The target surface considered here is a stretch of helices on a hemerythrin superfamily protein from Actinomycetes, where nonpolar side chains lie among acidic and basic ones. The design meant to cover it is a 67-residue minibinder with three helices and a long run of aspartates.

The target sequence is: MARRQEKDVIDLLVEQHEMMRSLFPRVRDAKGAAKRDLFETLVRLLAVHETAEEEVVHPIARREIANGERVVQARRKEEADAKARLTELHDLGVDHPQFDAKLETLADAVDKHSTSEEDIEFPGLREKVSPEDLMKLAGVLESAEAMAPTRPHPATGESATANTLAGPPLALFDRARDRIRDWTRDNT

The starting binder is: QNPAAAAFYFLMEKKDYPGALRVLFGFGRALDDRDDDDDDDDDDDDDDDDFKQYMEMIRVFADLARQ

A model of the two together, with the target as the first chain:
């Protein structure tokens, strides 16, 4: 098996999977402000990771791997479910008695989703996509992480609800995607 | 003439890399999202053209945004 000397997009996505796997137990085991901070970190990582999958990985995998349409459709359903579970956890709050149980359900779903990609999509992409293109995709992913539109803006004032996240990162990302989608439709 | 591609290249020329990245991501999602329901004939090349445009935009972004 040839060993790559620099990280391609698959390597970066696997690193994100491992970061998420390590964060879930850290959120569960933390308390108070630390638990809230770790959960916000998990929310941001998951949002960035799923956006990269939805907008970069899936369009390529759909065309390049065997049964790509069906494989990608399954992953998109898993991603939508994870977003819904994450929103539920955010609204519930880390101190709620049901938070840890629901967090564990999300952790299991994310782990299964990540394992499916590691077993199916990622090997398929490495087989079908050139090493040069995989490296260029890594550059795009790294730029997205550096420019993360999910980064909270400065506080708008003390009346902003500090007990709720300063605007959910997923909502900012969704608005950006909706604007681009509307623009594409209107220019025909 | 693909309007999303035109917007991407315009934003790249302006060095608005966050904006160009958003357009690139929207292009990728649009490849998955809205397909013609009545193009089940022999039009493999049309789908491939949009995909090839997407891959070219990825390559351009990676080359220019590297600094």
């Amino acid at each position: 098996m040839a060993r790559r000397q620099e990280k391609d997009v698959i390597d970066l996505l696997v690193e994100q999977h491992e970061m998420m796997r390590s964060l879930f137990p850290r959120v569960r085991d933390a308390k108070g402000a630390a638990k809230r901070d770790l959960f916000e970190t998990l929310v941001r990582l998951l949002a960035v990771h799923e956006t990269a999958e939805e907008e970069v990985v899936h369009p390529i995998a759909r065309r390049e791997i065997a049964n790509g349409e069906r494989v990608v459709q399954a992953r998109r359903k898993e991603e939508a479910d994870a977003k819904a579970r994450l929103t539920e956890l955010h609204d519930l709050g880390v101190d709620h008695p049901q938070f840890d149980a629901k967090l564990e359900t999300l952790a299991d779903a994310v782990d299964k989703h990540s394992t499916s990609e590691e077993d199916i999509e990622f090997p398929g992409l490495r087989e079908k996509v050139s090493p040069e293109d995989l490296m260029k995709l890594a550059g795009v992913l790294e730029s997205a992480e550096a420019m993360a539109p999910t980064r909270p803006h400065p506080a708008t004032g003390e009346s902003a609800t500090a007990n709720t996240l300063a605007g959910p990162p997923l909502a900012l990302f969704d608005r950006a995607r909706d604007r681009i989608r509307d623009w594409t439709r209107d220019n025909t | 003439q693909n309007p999303a591609a035109a917007a991407f290249y315009f934003l790249m020329e302006k060095k608005d890399y966050p904006g160009a990245l958003r357009v690139l991501f929207g292009f990728g999602r649009a490849l998955d999202d809205r397909d013609d329901d009545d193009d089940d004939d022999d039009d493999d090349d049309d789908d491939d053209d949009d995909f090839k445009q997407y891959m070219e935009m990825i390559r351009v972004f990676a080359d220019l945004a590297r600094q």

All structures and outcomes described here come from computation, and none from experiment. Each round makes one swap in the binder and compares the result with the reference, meaning the best design up to that point.

## Round 1: Arg59 to Pro

Summary for Arg59 to Pro, in the binder's third helix: a predicted setback. Neither the starting design nor the variant can be placed reliably on the target, so contacts cannot explain the result. Proline lacks the backbone amide hydrogen that a helix uses for hydrogen bonding, and it may disturb the fold here. Arg59 stays.

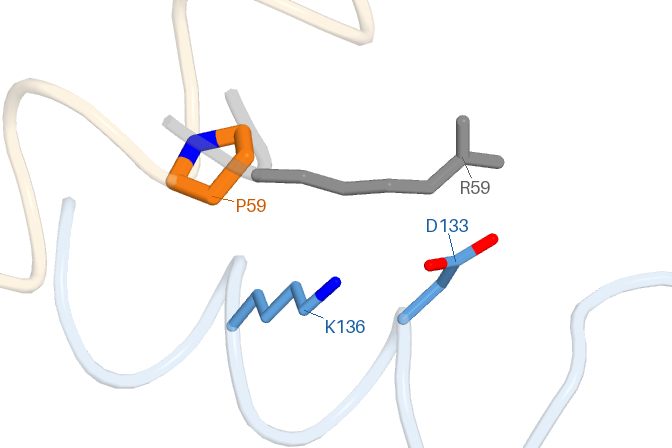
Arg59 to Pro, with the old side chain in gray, the new one in orange, and target residues Asp133 and Lys136 in blue. Here and below, any dashes link polar atoms that lie close in one sampled model; a bond that most other predictions lack is treated as absent in the text.

## Round 2: Leu31 to Ser

In this binder, Leu31 to Ser is predicted to reduce binding. The position lies in the second helix, and the binding geometry is uncertain with either residue. Serine is smaller, more polar and less favorable to a helix than leucine, and any of these differences could contribute. The swap is dropped.

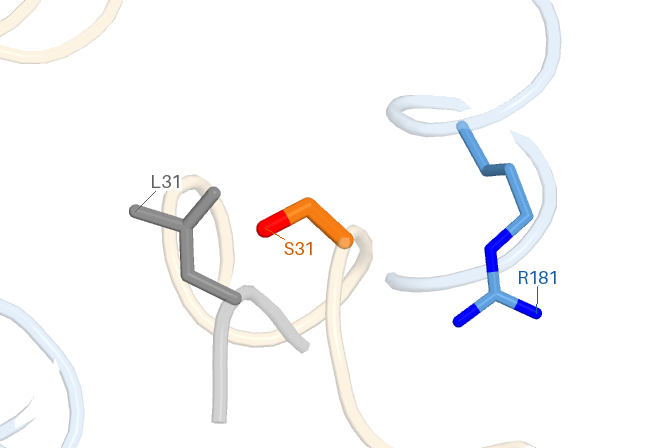
Leu31 to Ser near target Arg181, with the old binder superimposed on the new pose.

## Round 3: Ile58 to Tyr

The Ile58 to Tyr variant, set against the reference, is predicted to be a weaker binder of the target. Neither model gives trustworthy contacts for this third-helix position. One possibility is that a large ring with a polar tip suits it less well than a compact aliphatic side chain. Ile58 is retained.

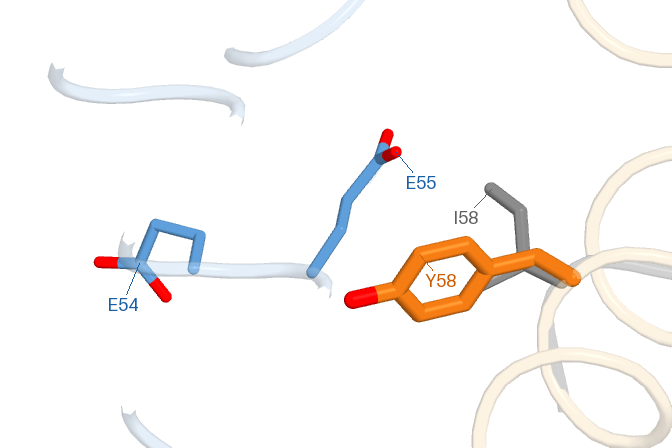
Ile58 to Tyr with target Glu54 and Glu55, the old binder overlaid on the new pose.

## Round 4: Tyr54 to Gln

Summary for Tyr54 to Gln: a computed setback. The swap replaces an aromatic ring on the binder's third helix with a flexible polar amide. Losing the ring may be the cost, although there is no dependable binding geometry against which to check that idea. The starting design remains the reference.

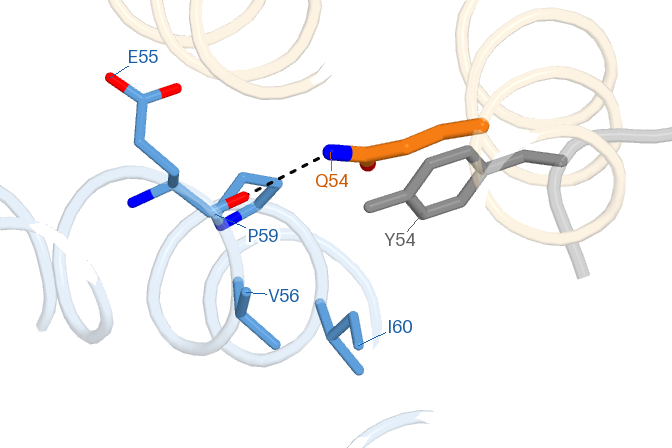
Tyr54 to Gln beside target Glu55, Val56, Pro59 and Ile60.

## Round 5: Phe25 to Gln

In this binder, Phe25 to Gln is expected to weaken binding. Glutamine removes a large hydrophobic surface from the second helix, which could matter either to the fold or to the interface. With the placement of both designs in doubt, those explanations cannot be separated. Phe25 stays.

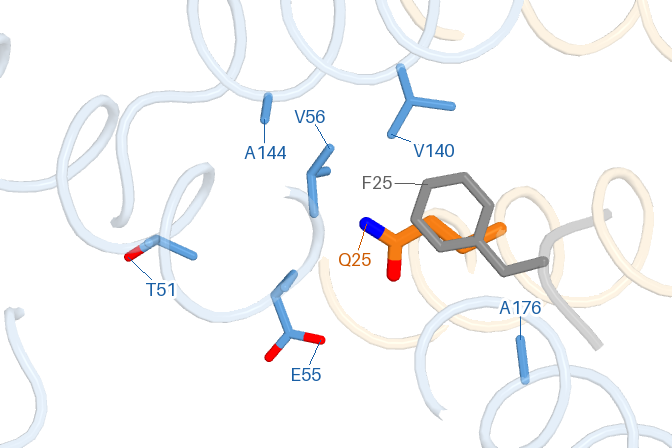
Phe25 to Gln among target Thr51, Glu55, Val56, Val140, Ala144 and Ala176.

## Round 6: Arg29 to Phe

The Arg29 to Phe variant, set against the reference, is a roughly equivalent binder in the prediction. Exchanging a positive charge for an aromatic ring on the second helix is a substantial chemical change, yet the binder still finds no convincing position on the target. The swap is not carried forward.

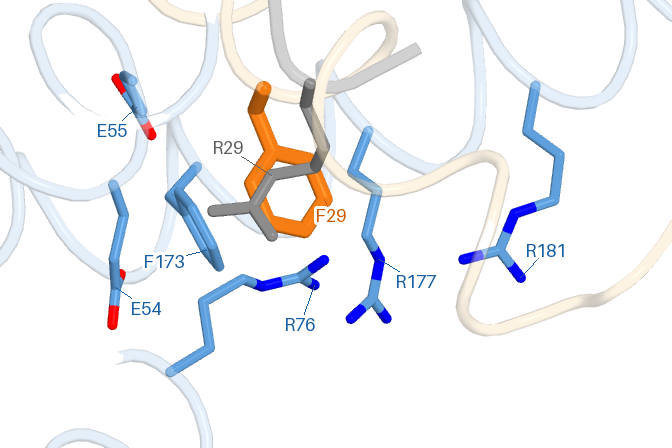
Arg29 to Phe with target Glu54, Glu55, Arg76, Phe173, Arg177 and Arg181.

## Round 7: Phe51 to Tyr

Summary for Phe51 to Tyr: a large predicted improvement. For the first time, the binder takes up a well-defined position on the target. Tyr51, in its third helix, rests against target Ile60, Arg63 and Glu64, and forms a hydrogen bond to Glu64.

The only chemical addition is a hydroxyl group. Tyrosine plausibly suits this site because its ring can cover the nonpolar Ile60 while its tip engages a carboxylate, which phenylalanine cannot do. That pairing may help fix the orientation of the whole binder. The variant becomes the reference.

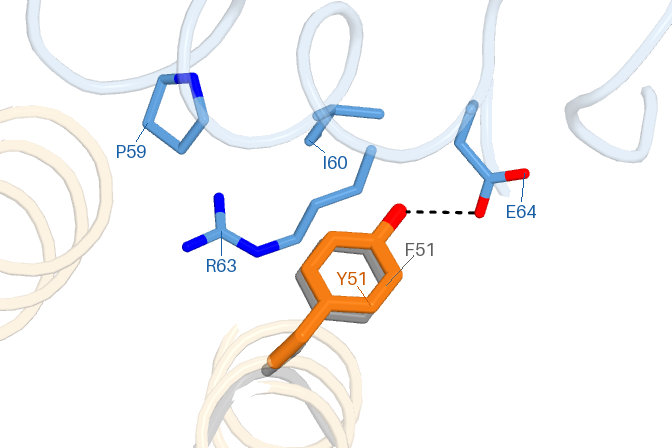
Phe51 to Tyr beside target Pro59, Ile60, Arg63 and Glu64.

## Round 8: Tyr54 to Leu

In this binder, Tyr54 to Leu reduces predicted binding. Tyr54 lies against target Ile60 and hydrogen bonds to the backbone of target Glu55. Leucine loses that bond and only grazes target Pro59 and Ile60.

The binder also shifts. Its Ala7, Leu24 and Leu31 lose their packing against target Trp183, Val140 and Arg63, respectively, and its Arg29 comes near the similarly charged target Arg76. Binder Ile58 gains contact with target Lys136 and Val140, apparently too little to compensate. Since glutamine also fares poorly here, the position seems to need the reach or flat face of a ring. Tyr54 stays.

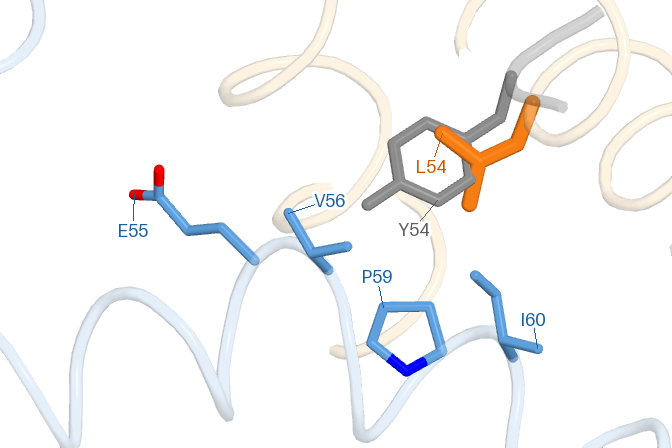
Tyr54 to Leu with target Glu55, Val56, Pro59 and Ile60.

## Round 9: Leu31 to Met

The Leu31 to Met variant is modelled as binding about as well as the reference. Leu31 touches target Arg63 and hydrogen bonds to it through its own backbone, whereas methionine leans on target Pro59. The backbone of binder Asp47 picks up a hydrogen bond to Arg63, while binder Ala7 and Asp32 lose packing against target Trp183 and Arg76, respectively.

Taken with the serine result, this suggests that a sizable nonpolar side chain is useful at position 31 but its exact shape matters less. The reference keeps leucine.

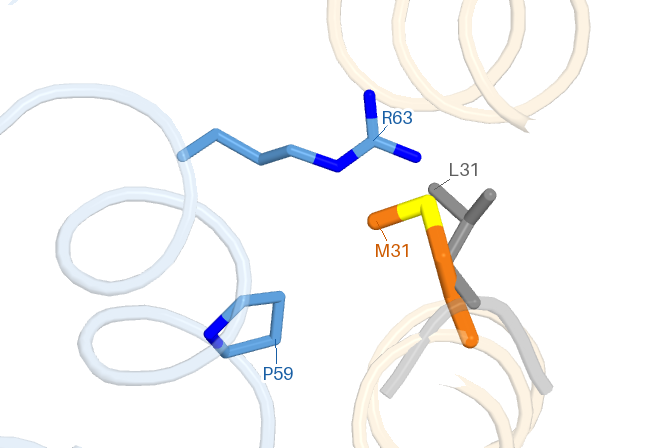
Leu31 to Met near target Pro59 and Arg63.

## Round 10: Ile58 to Glu

Summary for Ile58 to Glu: a large predicted setback. Ile58 sits against target Leu137 in the reference, and with glutamate the binder no longer has a reliable placement at all. A likely reason is the cost of stripping water from a carboxylate to put it beside a hydrocarbon side chain. Tyrosine is also unfavorable here, so both size and polarity may matter. The swap is discarded.

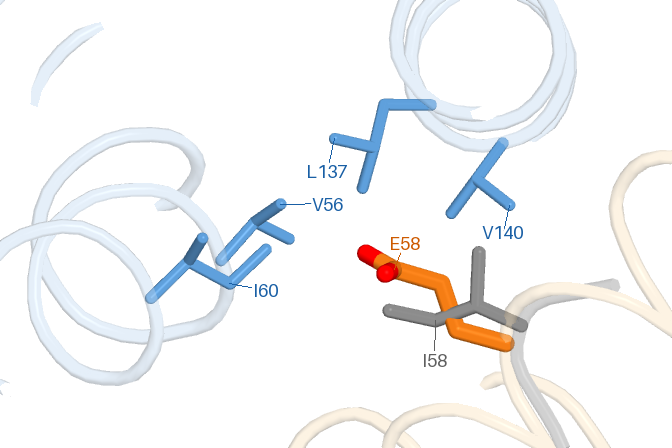
Ile58 to Glu among target Val56, Ile60, Leu137 and Val140, with the variant superimposed on the earlier design's pose.

## Round 11: Asp32 to Gln

In this binder, Asp32 to Gln is predicted to boost binding. Asp32, on the second helix, contacts target His58, Pro59 and Arg76, forms salt bridges with Arg62 and Arg76, and hydrogen bonds through its backbone to Arg76. Glutamine keeps the packing but gives up the salt bridges, and its backbone bonds to Arg62 instead. Binder Arg29 also loses its packing against target Glu54.

The contacts alone do not explain the gain. A neutral amide may be cheaper to bury partly than a carboxylate, or it may ease repulsion in a very acidic stretch of the binder. A salt bridge in a model is therefore no guarantee that the charged residue is the best choice. Gln32 joins Tyr51 in the reference.

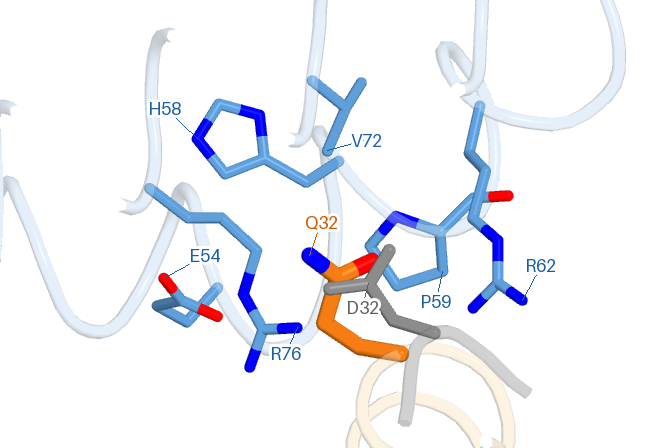
Asp32 to Gln with target Glu54, His58, Pro59, Arg62, Val72 and Arg76.

## Round 12: Tyr54 to Phe

The Tyr54 to Phe variant, set against the reference, is predicted to be a stronger binder of the target. Removing the hydroxyl sacrifices the hydrogen bond to the backbone of target Glu55, but the ring now meets target Val56 as well as Ile60. Elsewhere, binder Phe25 reaches target Ala52, Gln32 hydrogen bonds to the backbone of target Glu54, and the backbone of Asp35 bonds to target Arg62.

Glutamine, leucine and phenylalanine all remove the tyrosine hydroxyl, and only the one that keeps the ring helps. The ring thus appears to be what counts, and it may settle better on this nonpolar patch without a polar tip. The same hydroxyl is favored at binder position 51, where it has a carboxylate partner. Phe54 is carried forward.

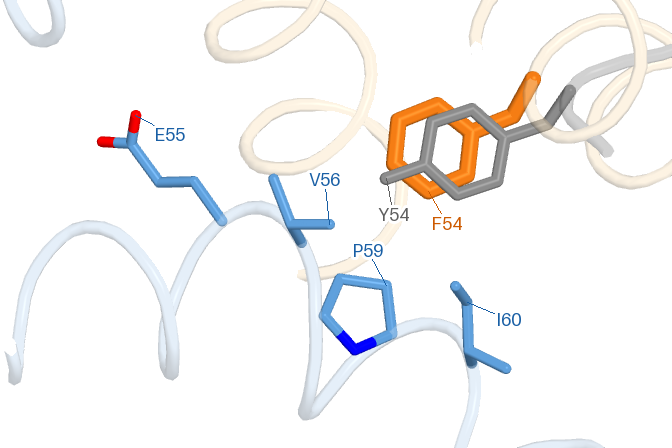
Tyr54 to Phe beside target Glu55, Val56, Pro59 and Ile60.

## Round 13: Phe25 to Met

Summary for Phe25 to Met: a neutral change in the prediction. Phe25 nestles among target Thr51, Ala52, Glu55, Val56, Ala144 and Phe173. Methionine keeps these neighbors except for Ala52 and Phe173, and binder Val23 gains contact with target Trp183.

Because methionine is tolerated and glutamine, tried on the starting design, is not, hydrophobic bulk seems more important here than aromatic character. The reference retains Phe25.

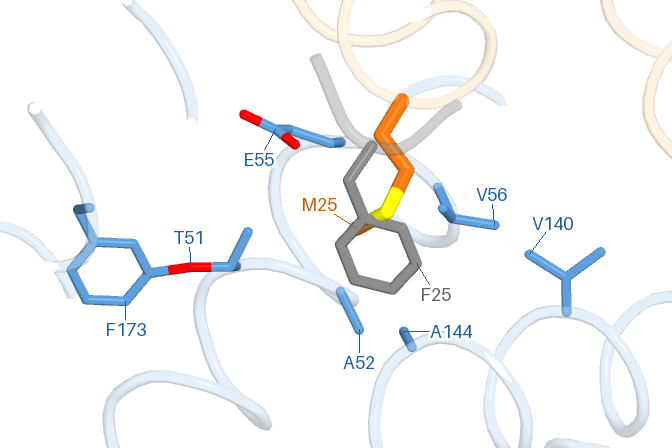
Phe25 to Met among target Thr51, Ala52, Glu55, Val56, Val140, Ala144 and Phe173.

## Round 14: Asp35 to Ala

In this binder, Asp35 to Ala leaves computed binding essentially unaltered. Asp35, in the second helix, lies against target Arg62, bonds to it through its backbone, and forms a salt bridge with target Arg63. Alanine keeps only the packing, and the bond from binder Gln32 to the backbone of target Glu54 is also lost.

Binder Asp48, however, now pairs with Arg63. Another aspartate can apparently stand in for Asp35, which may explain the even result. The reference is unchanged.

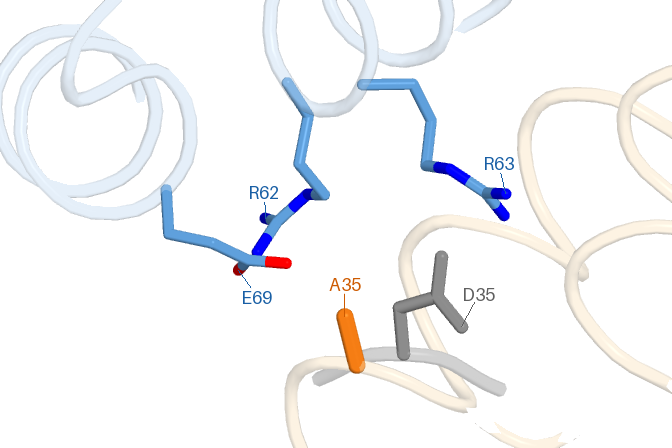
Asp35 to Ala with target Arg62, Arg63 and Glu69.

## Round 15: Ala62 to Arg

The Ala62 to Arg variant is expected to bind the target more weakly than the reference does. Either residue at this third-helix position touches target Lys136, but with arginine present, binder Arg59 loses its own packing against that lysine. A long, positive side chain may crowd its neighbor and repel the lysine, problems that alanine avoids. Ala62 stays.

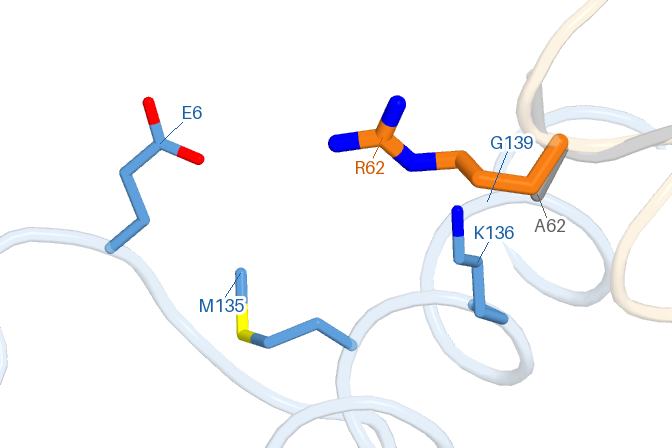
Ala62 to Arg near target Glu6, Met135, Lys136 and Gly139.

## Round 16: Ala4 to Tyr

Summary for Ala4 to Tyr: little predicted change. This position in the binder's first helix contacts target Ile180 with either side chain. The much larger tyrosine finds no additional partner, which suggests that there is room here but little to gain from a ring. The swap is not kept.

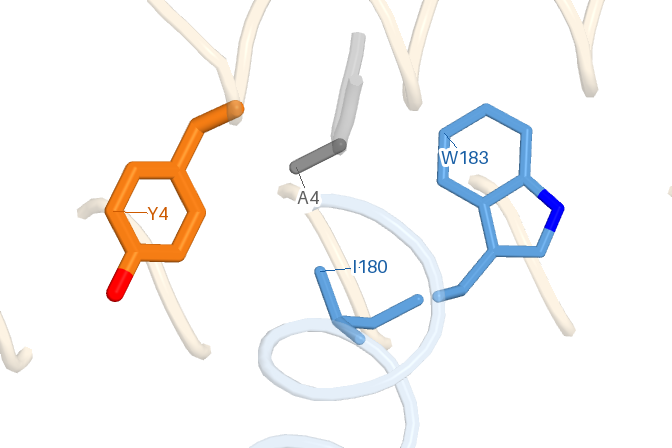
Ala4 to Tyr beside target Ile180 and Trp183.

## What this target wants from a binder

The best design overall is the one from round 12, which carries Phe51 to Tyr, Asp32 to Gln and Tyr54 to Phe. It is predicted to bind far better than the starting design, and its interface is modelled with confidence.

Its sequence is: QNPAAAAFYFLMEKKDYPGALRVLFGFGRALQDRDDDDDDDDDDDDDDDDYKQFMEMIRVFADLARQ

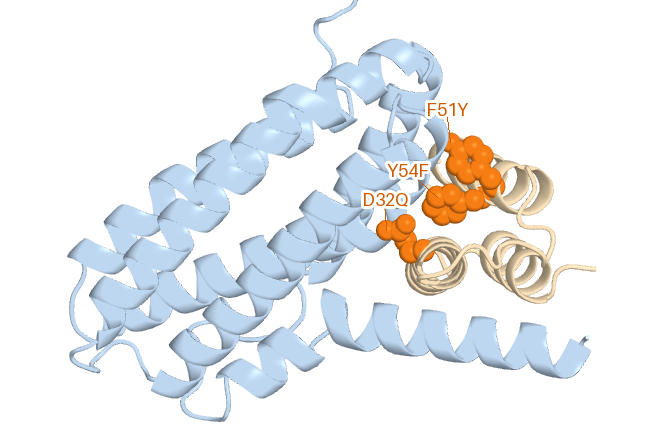
The whole final complex, with the target in pale blue, the binder in pale orange, and the side chains that differ from the start as orange spheres.

The predictions favor a nonpolar center covering target Val56, Ile60, Leu137, Val140 and Ala144. On the binder, this means a large hydrophobic residue at position 25, where Phe and Met both serve, an aromatic ring at 54, preferably Phe, and a compact aliphatic residue such as Ile at 58. Binder Leu21, Leu24 and Phe61 extend this packing, and Pro3 and Ala7 meet target Trp183, although no swap tests those positions.

Around that center, the predictions favor well-placed polar groups. Tyr51, with its hydrogen bond to target Glu64, brings the largest gain, and neutral Gln is preferred to Asp at position 32. Beside it, position 31 does well with Leu or Met. The final model also has salt bridges from binder Arg29 to target Glu54 and Glu55, Asp36 to target Arg62 and Arg76, Arg59 to target Asp133, and Asp63 to target Lys136. Their individual value is uncertain, since the bridges at positions 32 and 35 can be removed without predicted loss.

The predictions disfavor the polar replacements tried at binder positions 25, 31 and 58, above all a negative charge at 58. They also weigh against removing the ring at 54, putting proline into the helix at 59, and placing a bulky positive residue at 62 beside target Lys136.